User: A tryptophan near the C-terminus, set among nonpolar and acidic side chains, marks this site on a bacterial DUF4287 domain-containing protein.

Target: MPQLGTGELTDMTKNESFKRRVRARMEKTGERYTAARRQMLDKAAQHSGRQWISQPEMSDEVVFDATGRRWDEWCKVIEESSFVGQGHSAIAGHLEEEYGIGGWWAQAVTVGYERIVGIRLPYQMPDGTFTANKSRTVEVDGDVLRKNLLESEHRSDMFPGQETTLRSKPESKVVRLGIGLGVALISIDPKPDGRSKVTVAHEGLPTYEDVAEWKFFWTEWLNALDG

Starting 82-residue minibinder: SEEERLWRRIKNKIKLRMIGVEFVRNIRRIFRLLEAAYDDGDDEEIEQLLKAAEAEVLLLIAQLREHFREVREEDEEERRRR

Predicted starting complex, target first:
């Protein structure tokens, strides 16, 4: 008479233990069972060897198929190298030269590592600063908008409560404004239908939290241009 | 001129929206500090942060009243110049 497999008993025991942990989370957080279960399954799917500060853009499967290593393996390779403290270009160069994964994948793996360990977060530029981007198509006259951005008296009304400094020459197509921390690059591009696309790239922000705050600011500012 | 009136309206809407942006940013900062004070068990800091939140609401209301007062004065001045 075949004995019930140890795998079936183990699966039943793991299932009861998992359900108990889900219910414990429910009591701690106030979540419904389905939400708590999903959160615990998502956490269990994280790699087991470290807490990722942010997600790389590519999954373990994608990077493994392309490079032969998963993210935990690449993090170990990079951290054990003498290049880990030398910056992005040194790490990427090492990966390309010593691991032969090609220039594009050397860059992609390096970016993914930086996101995992918190050196590079979403919206983070290679120099460690952040950029907030926002655009909107508006009906106002683009030449008049540009004039209001270039002249200091008009800028004070365009950005009430904010000190601004013109950082570009008057003839430059892109208006560069020092505002808050960093520099906002404002482009005004005419469209065939007579409207203008206004694009703001607010560069040089010191923290990831600044991105959300300045995207909110620029969203509201751009929305006001619709009259 | 028509263009001058349009841009005055636009600038008034910018000011209104920026009052709101500033309020939201300041309130969110207070909430983060409240969470930290709660984690530290710092009841005195919690009380001071609640007073700061009250002050932010009062400032918001004052700014809105002044903004719409200014808008009404501009509208009346424009009507008289016609």
């Amino acid at each position: 008479m075949p004995q019930l497999g140890t795998g079936e008993l183990t699966d039943m025991t793991k299932n009861e233990s998992f359900k108990r942990r889900v219910r414990a989370r429910m009591e701690k957080t106030g979540e419904r069972y389905t939400a708590a279960r999903r959160q615990m399954l998502d956490k269990a799917a994280q790699h087991s060897g470290r807490q990722w500060i942010s997600q790389p853009e590519m999954s373990d499967e994608v990077v493994f198929d392309a490079t032969g290593r998963r993210w935990d393996e690449w993090c170990k390779v990079i951290e054990e190298s003498s290049f880990v403290g030398q910056g992005h270009s040194a790490i990427a160069g090492h990966l390309e030269e010593e691991y032969g994964i090609g220039g594009w994948w050397a860059q992609a793996v390096t970016v993914g590592y930086e996101r995992i360990v918190g050196i590079r977060l979403p919206y983070q530029m290679p120099d460690g600063t952040f950029t907030a981007n926002k655009s909107r198509t508006v009906e106002v006259d683009g030449d008049v908008l540009r004039k209001n951005l270039l002249e200091s008296e008009h800028r004070s009304d365009m950005f009430p409560g904010q000190e601004t400094t013109l950082r570009s020459k008057p003839e430059s197509k892109v208006v560069r404004l020092g505002i808050g921390l960093g520099v906002a690059l404002i482009s005004i591009d005419p469209k065939p239908d007579g409207r203008s696309k206004v694009t703001v790239a607010h560069e040089g922000l010191p923290t990831y939290e600044d991105v959300a705050e300045w995207k909110f600011f620029w969203t509201e500012w751009l929305n006001a241009l619709d009259g | 001129s028509e263009e001058e009136r349009l841009w005055r309206r636009i600038k008034n809407k910018i000011k209104l929206r920026m009052i709101g942006v500033e309020f939201v940013r300041n309130i969110r900062r207070i909430f983060r500090l409240l969470e930290a004070a709660y984690d530290d068990g710092d009841d005195e800091e919690i009380e001071q942060l609640l007073k700061a939140a009250e002050a932010e609401v009062l400032l918001l209301i004052a700014q809105l009243r002044e903004h719409f007062r200014e808008v009404r004065e501009e509208d009346e001045e424009e009507r008289r110049r016609r």

How do they meet?

Reply: That tryptophan, target W221, touches I14 and M18 on the binder's first helix. Along that helix, binder W7 covers a nonpolar patch, while arginines pair with target E213 and E220. All structures here, and all verdicts on binding, are computed rather than measured. Each variant is compared with the parent, the best binder so far.

User: Are binder substitutions K11->S, R17->N and R32->K an upgrade over the start?

Reply: No, they are a large predicted downgrade, with no reliable pose. In the parent, K11 hydrogen-bonds to target N148 and H154, while R17 and R32 form salt bridges with target E220 and E213. Shorter side chains may not reach these partners.

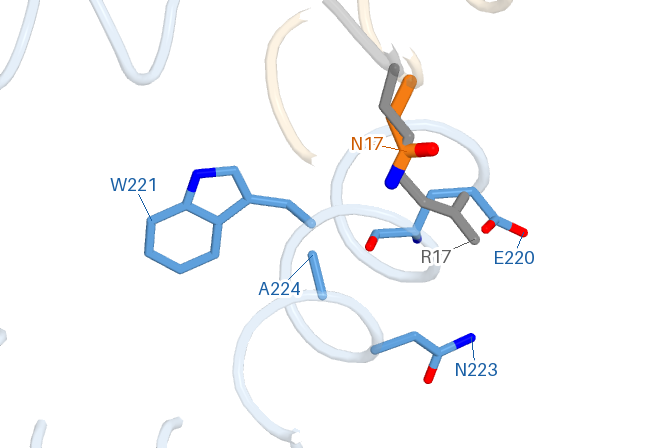
Binder R17->N, old side chain gray and new orange, with target E220, W221, N223 and A224 in blue. Only one of the repeated predictions is pictured each time, with dashes for its possible hydrogen bonds; only those that persist from model to model count as bonds in the text.

User: Do W7->F and I10->P make the binder stick better?

Reply: No, predicted binding is much worse. W7 covers target V140, V144, L145 and M158; phenylalanine, in a shifted pose, reaches only V144 and N148. Proline loses I10's contact with target L225 and probably distorts the helix.

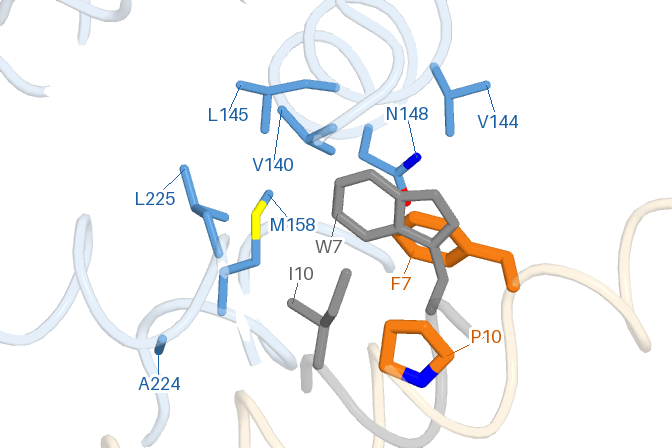
W7->F and I10->P with target V144, N148, M158 and L225.

User: Determine whether binding rises after K13->R, A36->V and D39->A.

Reply: Yes, predicted binding rises, making this the new parent. K13 hydrogen-bonds to the target backbone at G227, whereas arginine bonds to it at A224 and D226. Its forked tip may hold the target's tail better, though the other substitutions, which make no steady contact, could contribute.

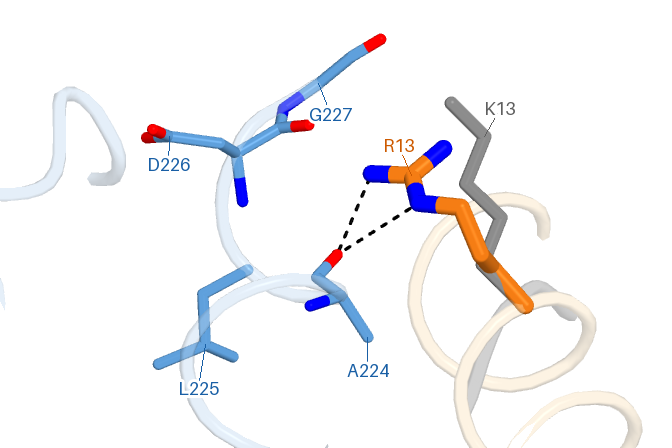
K13->R with target A224, D226 and G227.

User: Does the R13->M, V21->G variant bind more tightly than this parent?

Reply: No, modelled binding is far weaker, and no dependable pose emerges. Methionine cannot supply R13's hydrogen bonds. Glycine removes the side chain lying against target F216, F217 and E220, and may loosen the helix.

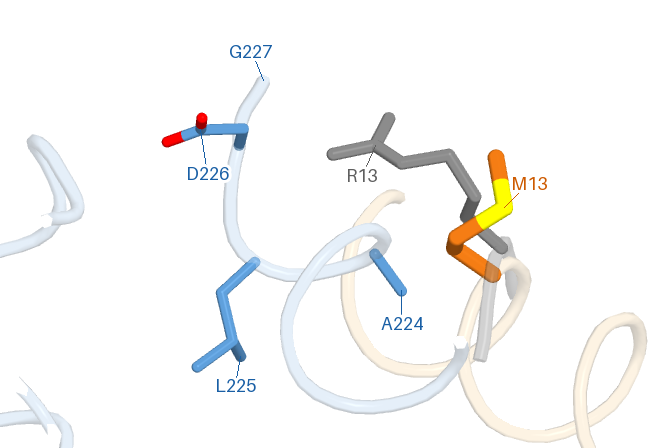
R13->M laid onto the parent's pose, with target A224, D226 and G227.

User: Can K15->E, R17->Y and I27->M be regarded as beneficial?

Reply: No, they are predicted to be detrimental. The pose shifts, and position 15 nearly leaves target P160. Tyrosine still rests against target E220 but cannot form R17's salt bridge, a plausible cost. Position 27 makes no steady contact either way.

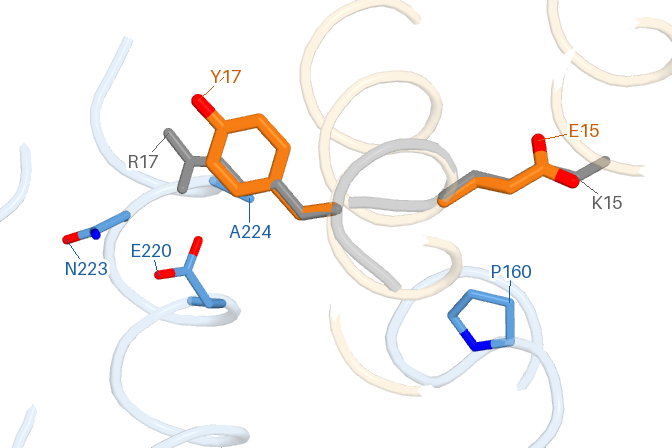
R17->Y and K15->E with target P160, E220 and A224.

User: Is R17->H with V21->I and R29->W an upgrade?

Reply: No, it is a computed downgrade. Histidine replaces the salt bridge to target E220 with hydrogen bonds, and isoleucine keeps valine's partners. Tryptophan trades a bridge to target E213 for contact with target R38, and binder R32 also loses E213 as the pose shifts. Reduced charge pairing may be responsible.

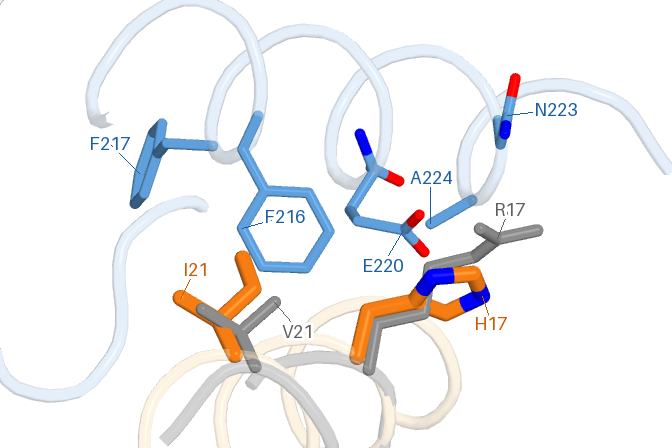
R17->H and V21->I with target F216, F217 and E220.

User: Do W7->Q and M18->Q improve the binder's hold?

Reply: No, the expected hold is much worse. The binder shifts, Q7 only grazes target V144 and N148, and Q18 keeps target P160 and F217 but loses E220 and W221. Polar amides probably suit these largely greasy surfaces poorly.

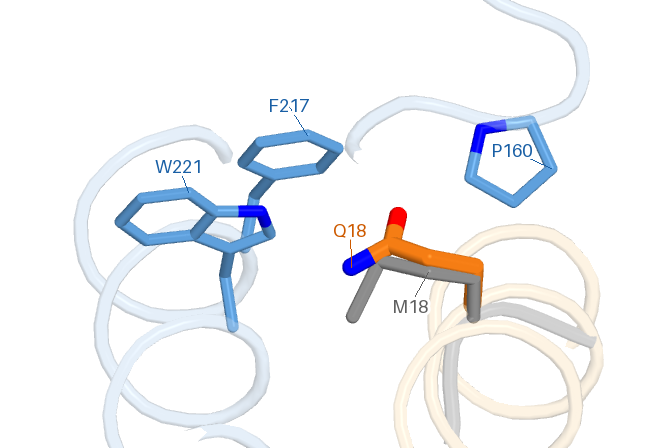
M18->Q with target P160, F217 and W221.

User: Does binding rise after R25->D, R29->Q and D40->L?

Reply: No, predicted binding stays about flat. Both arginines' salt bridges to target E213 vanish, D25 brings a like charge near it, and position 40 remains without a steady partner. The contacts do not explain this tolerance, though the pose does shift.

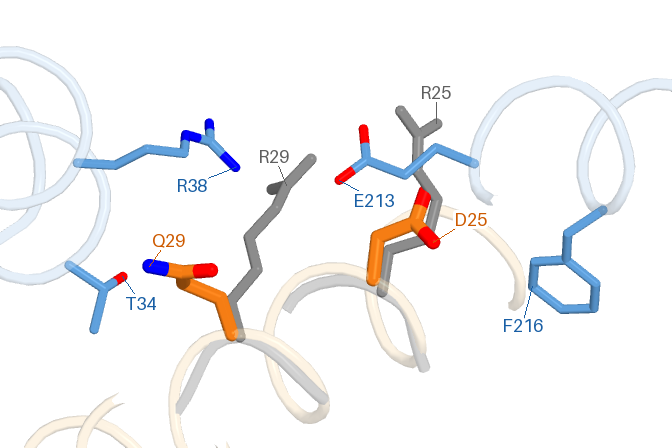
R25->D and R29->Q with target T34, R38, E213 and F216.

User: Does the K11->R, E22->Q, D40->S variant bind more tightly?

Reply: No, computed binding is essentially unchanged. Position 11 exchanges a hydrogen bond to target N148 for a salt bridge with target D157, while binder W7 picks up N148 in the shifted pose, perhaps compensating. Q22 and S40 only brush the target.

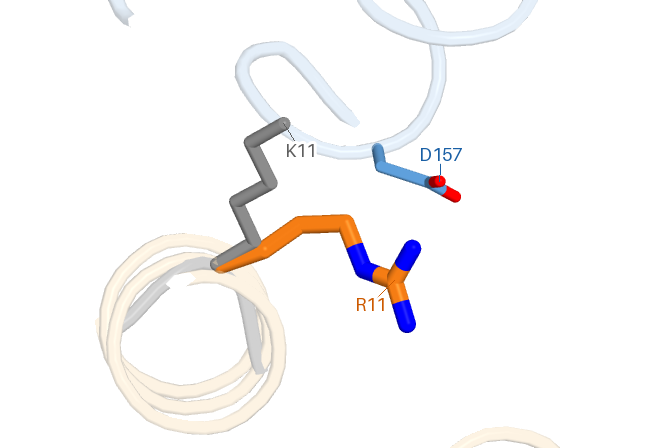
K11->R with target D157.

User: Are K11->R, K15->Y and R32->E beneficial?

Reply: No, they are detrimental in the predictions. Position 11 loses target N148 and M158, this time without gaining a salt bridge, while tyrosine retains target P160. Binder position 32 switches its charge pairing from target E213 to target K19 and R23, which apparently does not offset the losses.

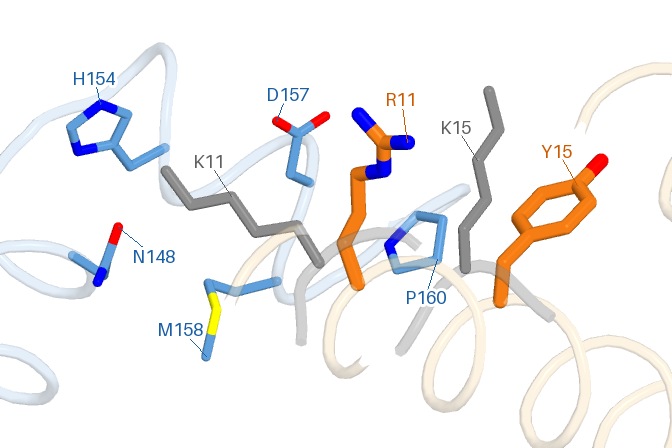
K11->R and K15->Y with target N148, D157, M158 and P160.

User: Is D40->S with D43->E an upgrade?

Reply: Yes, it is a predicted upgrade and becomes the parent. Neither aspartate has a steady contact; serine merely skims target V62 and W105, and E43, on the second helix, has no steady partner. The gain may come from a shift that brings binder N26, R29 and L33 against target R32, T34 and R37.

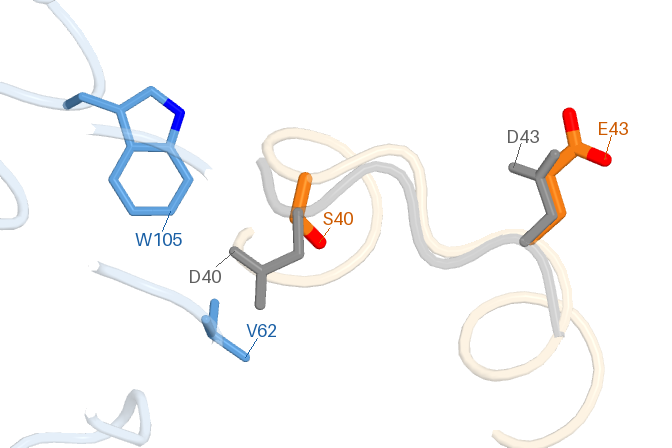
D40->S and D43->E with target V62 and W105.

User: Do R13->K, A39->E and Q48->K make it stick better?

Reply: No, modelled binding is much worse. In this parent, A39 nestles against target W104 and W105, and second-helix Q48 against target Y33. Both contacts disappear, as does R13's bond to the target's D226 backbone. Charged replacements may fit these aromatic surfaces poorly.

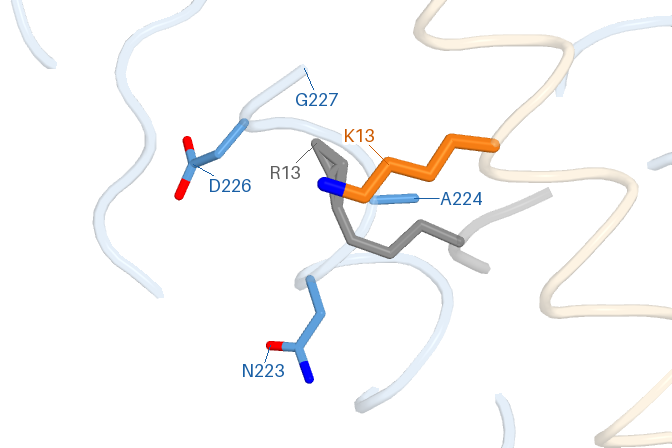
R13->K with target A224, D226 and G227.

User: Determine whether binding rises after E22->Y and L59->Y.

Reply: No, it is predicted to fall. Both tyrosines lie against target R32, which L59 hardly reaches, but E22's salt bridge to it is gone. That loss may matter, as may binder W7 and I10 leaving target M158 and L225.

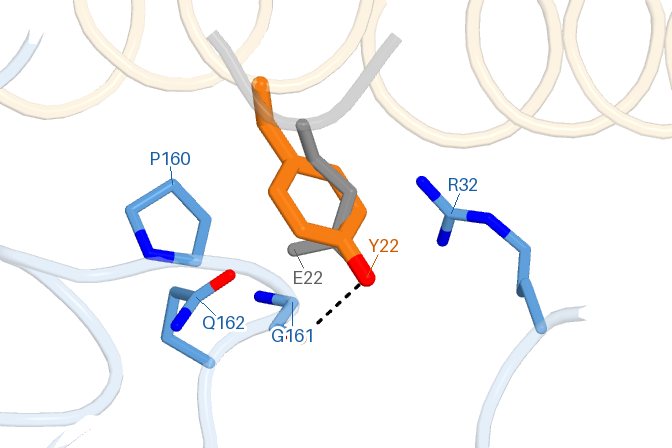
E22->Y with target R32, G161 and Q162.

User: Does the K15->Q, E35->I variant bind more tightly?

Reply: No, expected binding is weaker. Glutamine keeps only a trace of K15's contact with target P160, and isoleucine loses a faint touch on target W104. The cost may be partly indirect, since binder R13 loses its bond to target D226.

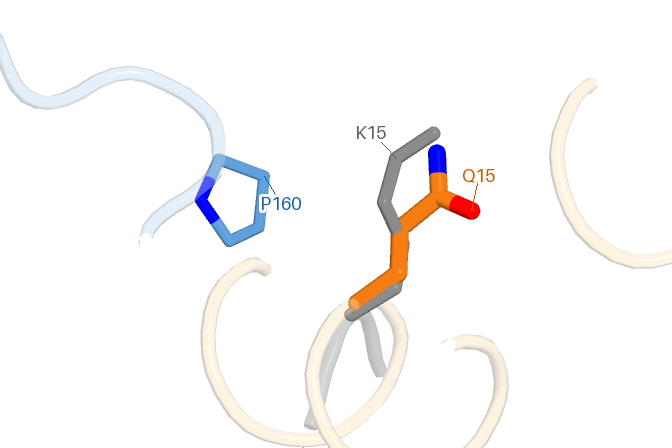
K15->Q with target P160.

User: Can E3->R, R13->M and E35->K be considered beneficial?

Reply: No, their computed effect is detrimental. R3 gains firmer contact with target V144, but methionine, though still against target A224, cannot bond to the D226 backbone. Binder positions 35 and 39 also leave target W104. These losses seem to outweigh the gain.

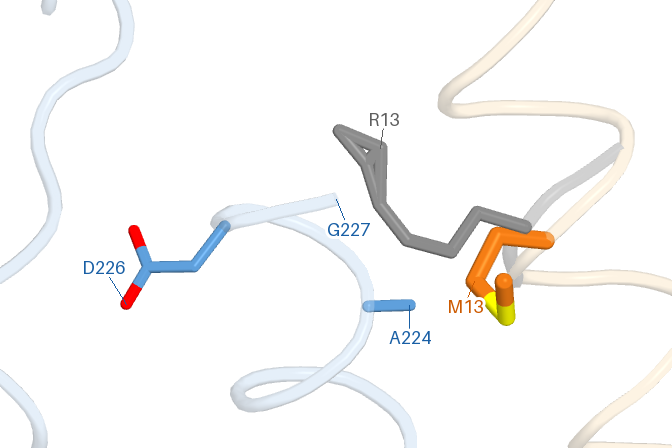
R13->M with target A224, D226 and G227.

User: Is W7->L with R17->M and V24->N an upgrade?

Reply: No, it is a steep predicted downgrade. Leucine retains only target V144 from tryptophan's broad footprint, methionine loses the salt bridge to target E220, and asparagine puts a polar group where valine meets target F216. Any of these could contribute.

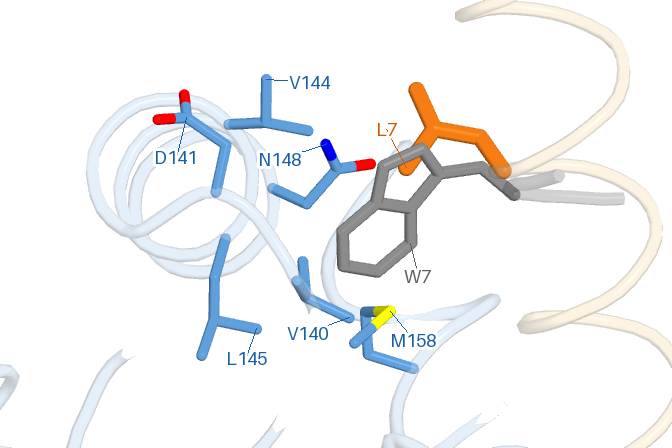
W7->L with target V140, V144, L145 and M158.

User: Do I14->E and L49->I improve binding?

Reply: No, predicted binding is far worse, with no trustworthy pose. I14 sits among target M158, P160, W221 and A224, where burying a charge is probably costly. The milder change at L49, which meets target Y33, is not assessed separately.

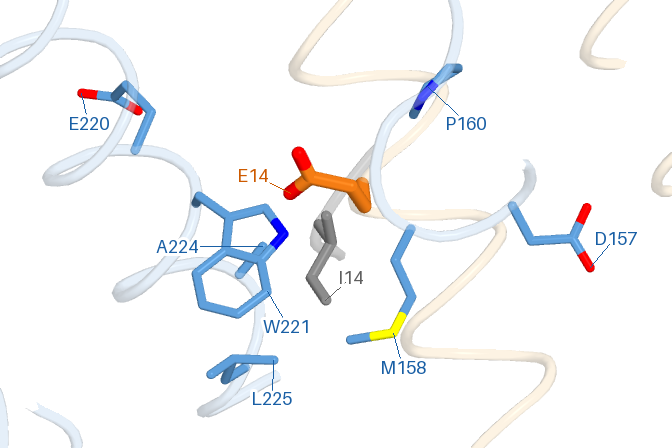
I14->E with target M158, P160, W221 and A224.

User: Which design is best overall?

Reply: The one carrying K13->R, A36->V, D39->A, D40->S and D43->E. It is predicted to bind far better than the start, with a confidently modelled interface.

Final sequence: SEEERLWRRIKNRIKLRMIGVEFVRNIRRIFRLLEVAYASGDEEEIEQLLKAAEAEVLLLIAQLREHFREVREEDEEERRRR

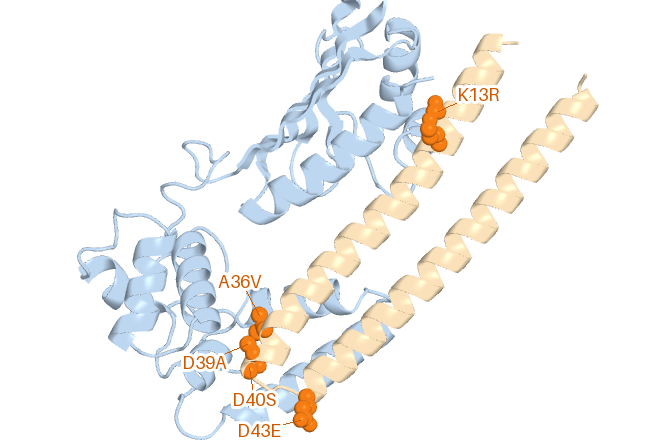
The final complex, target pale blue and binder pale orange, with side chains that differ from the start as orange spheres.

User: What does this target want from a binder?

Reply: The substitutions come in groups, so preferences at single positions are inferences. The predictions favor a nonpolar stripe along the binder's first helix: a large aromatic at W7 for the patch around target V144, I14 and M18 against target W221, and V21 and V24 against target F216.

Around that stripe, they favor arginine at 13 for the target's terminal backbone, arginine at 17 for target E220, lysine at 15 against target P160, and glutamate at 22 for target R32. Farther along, small A39 fits against target W104 and W105, while binder Q48 and L49 cover target Y33. The salt bridges from binder positions 25 and 29 appear more dispensable.

They disfavor shrinking W7, putting polar or charged groups in the stripe, introducing proline or glycine into that helix, and replacing the arginines at 13 and 17.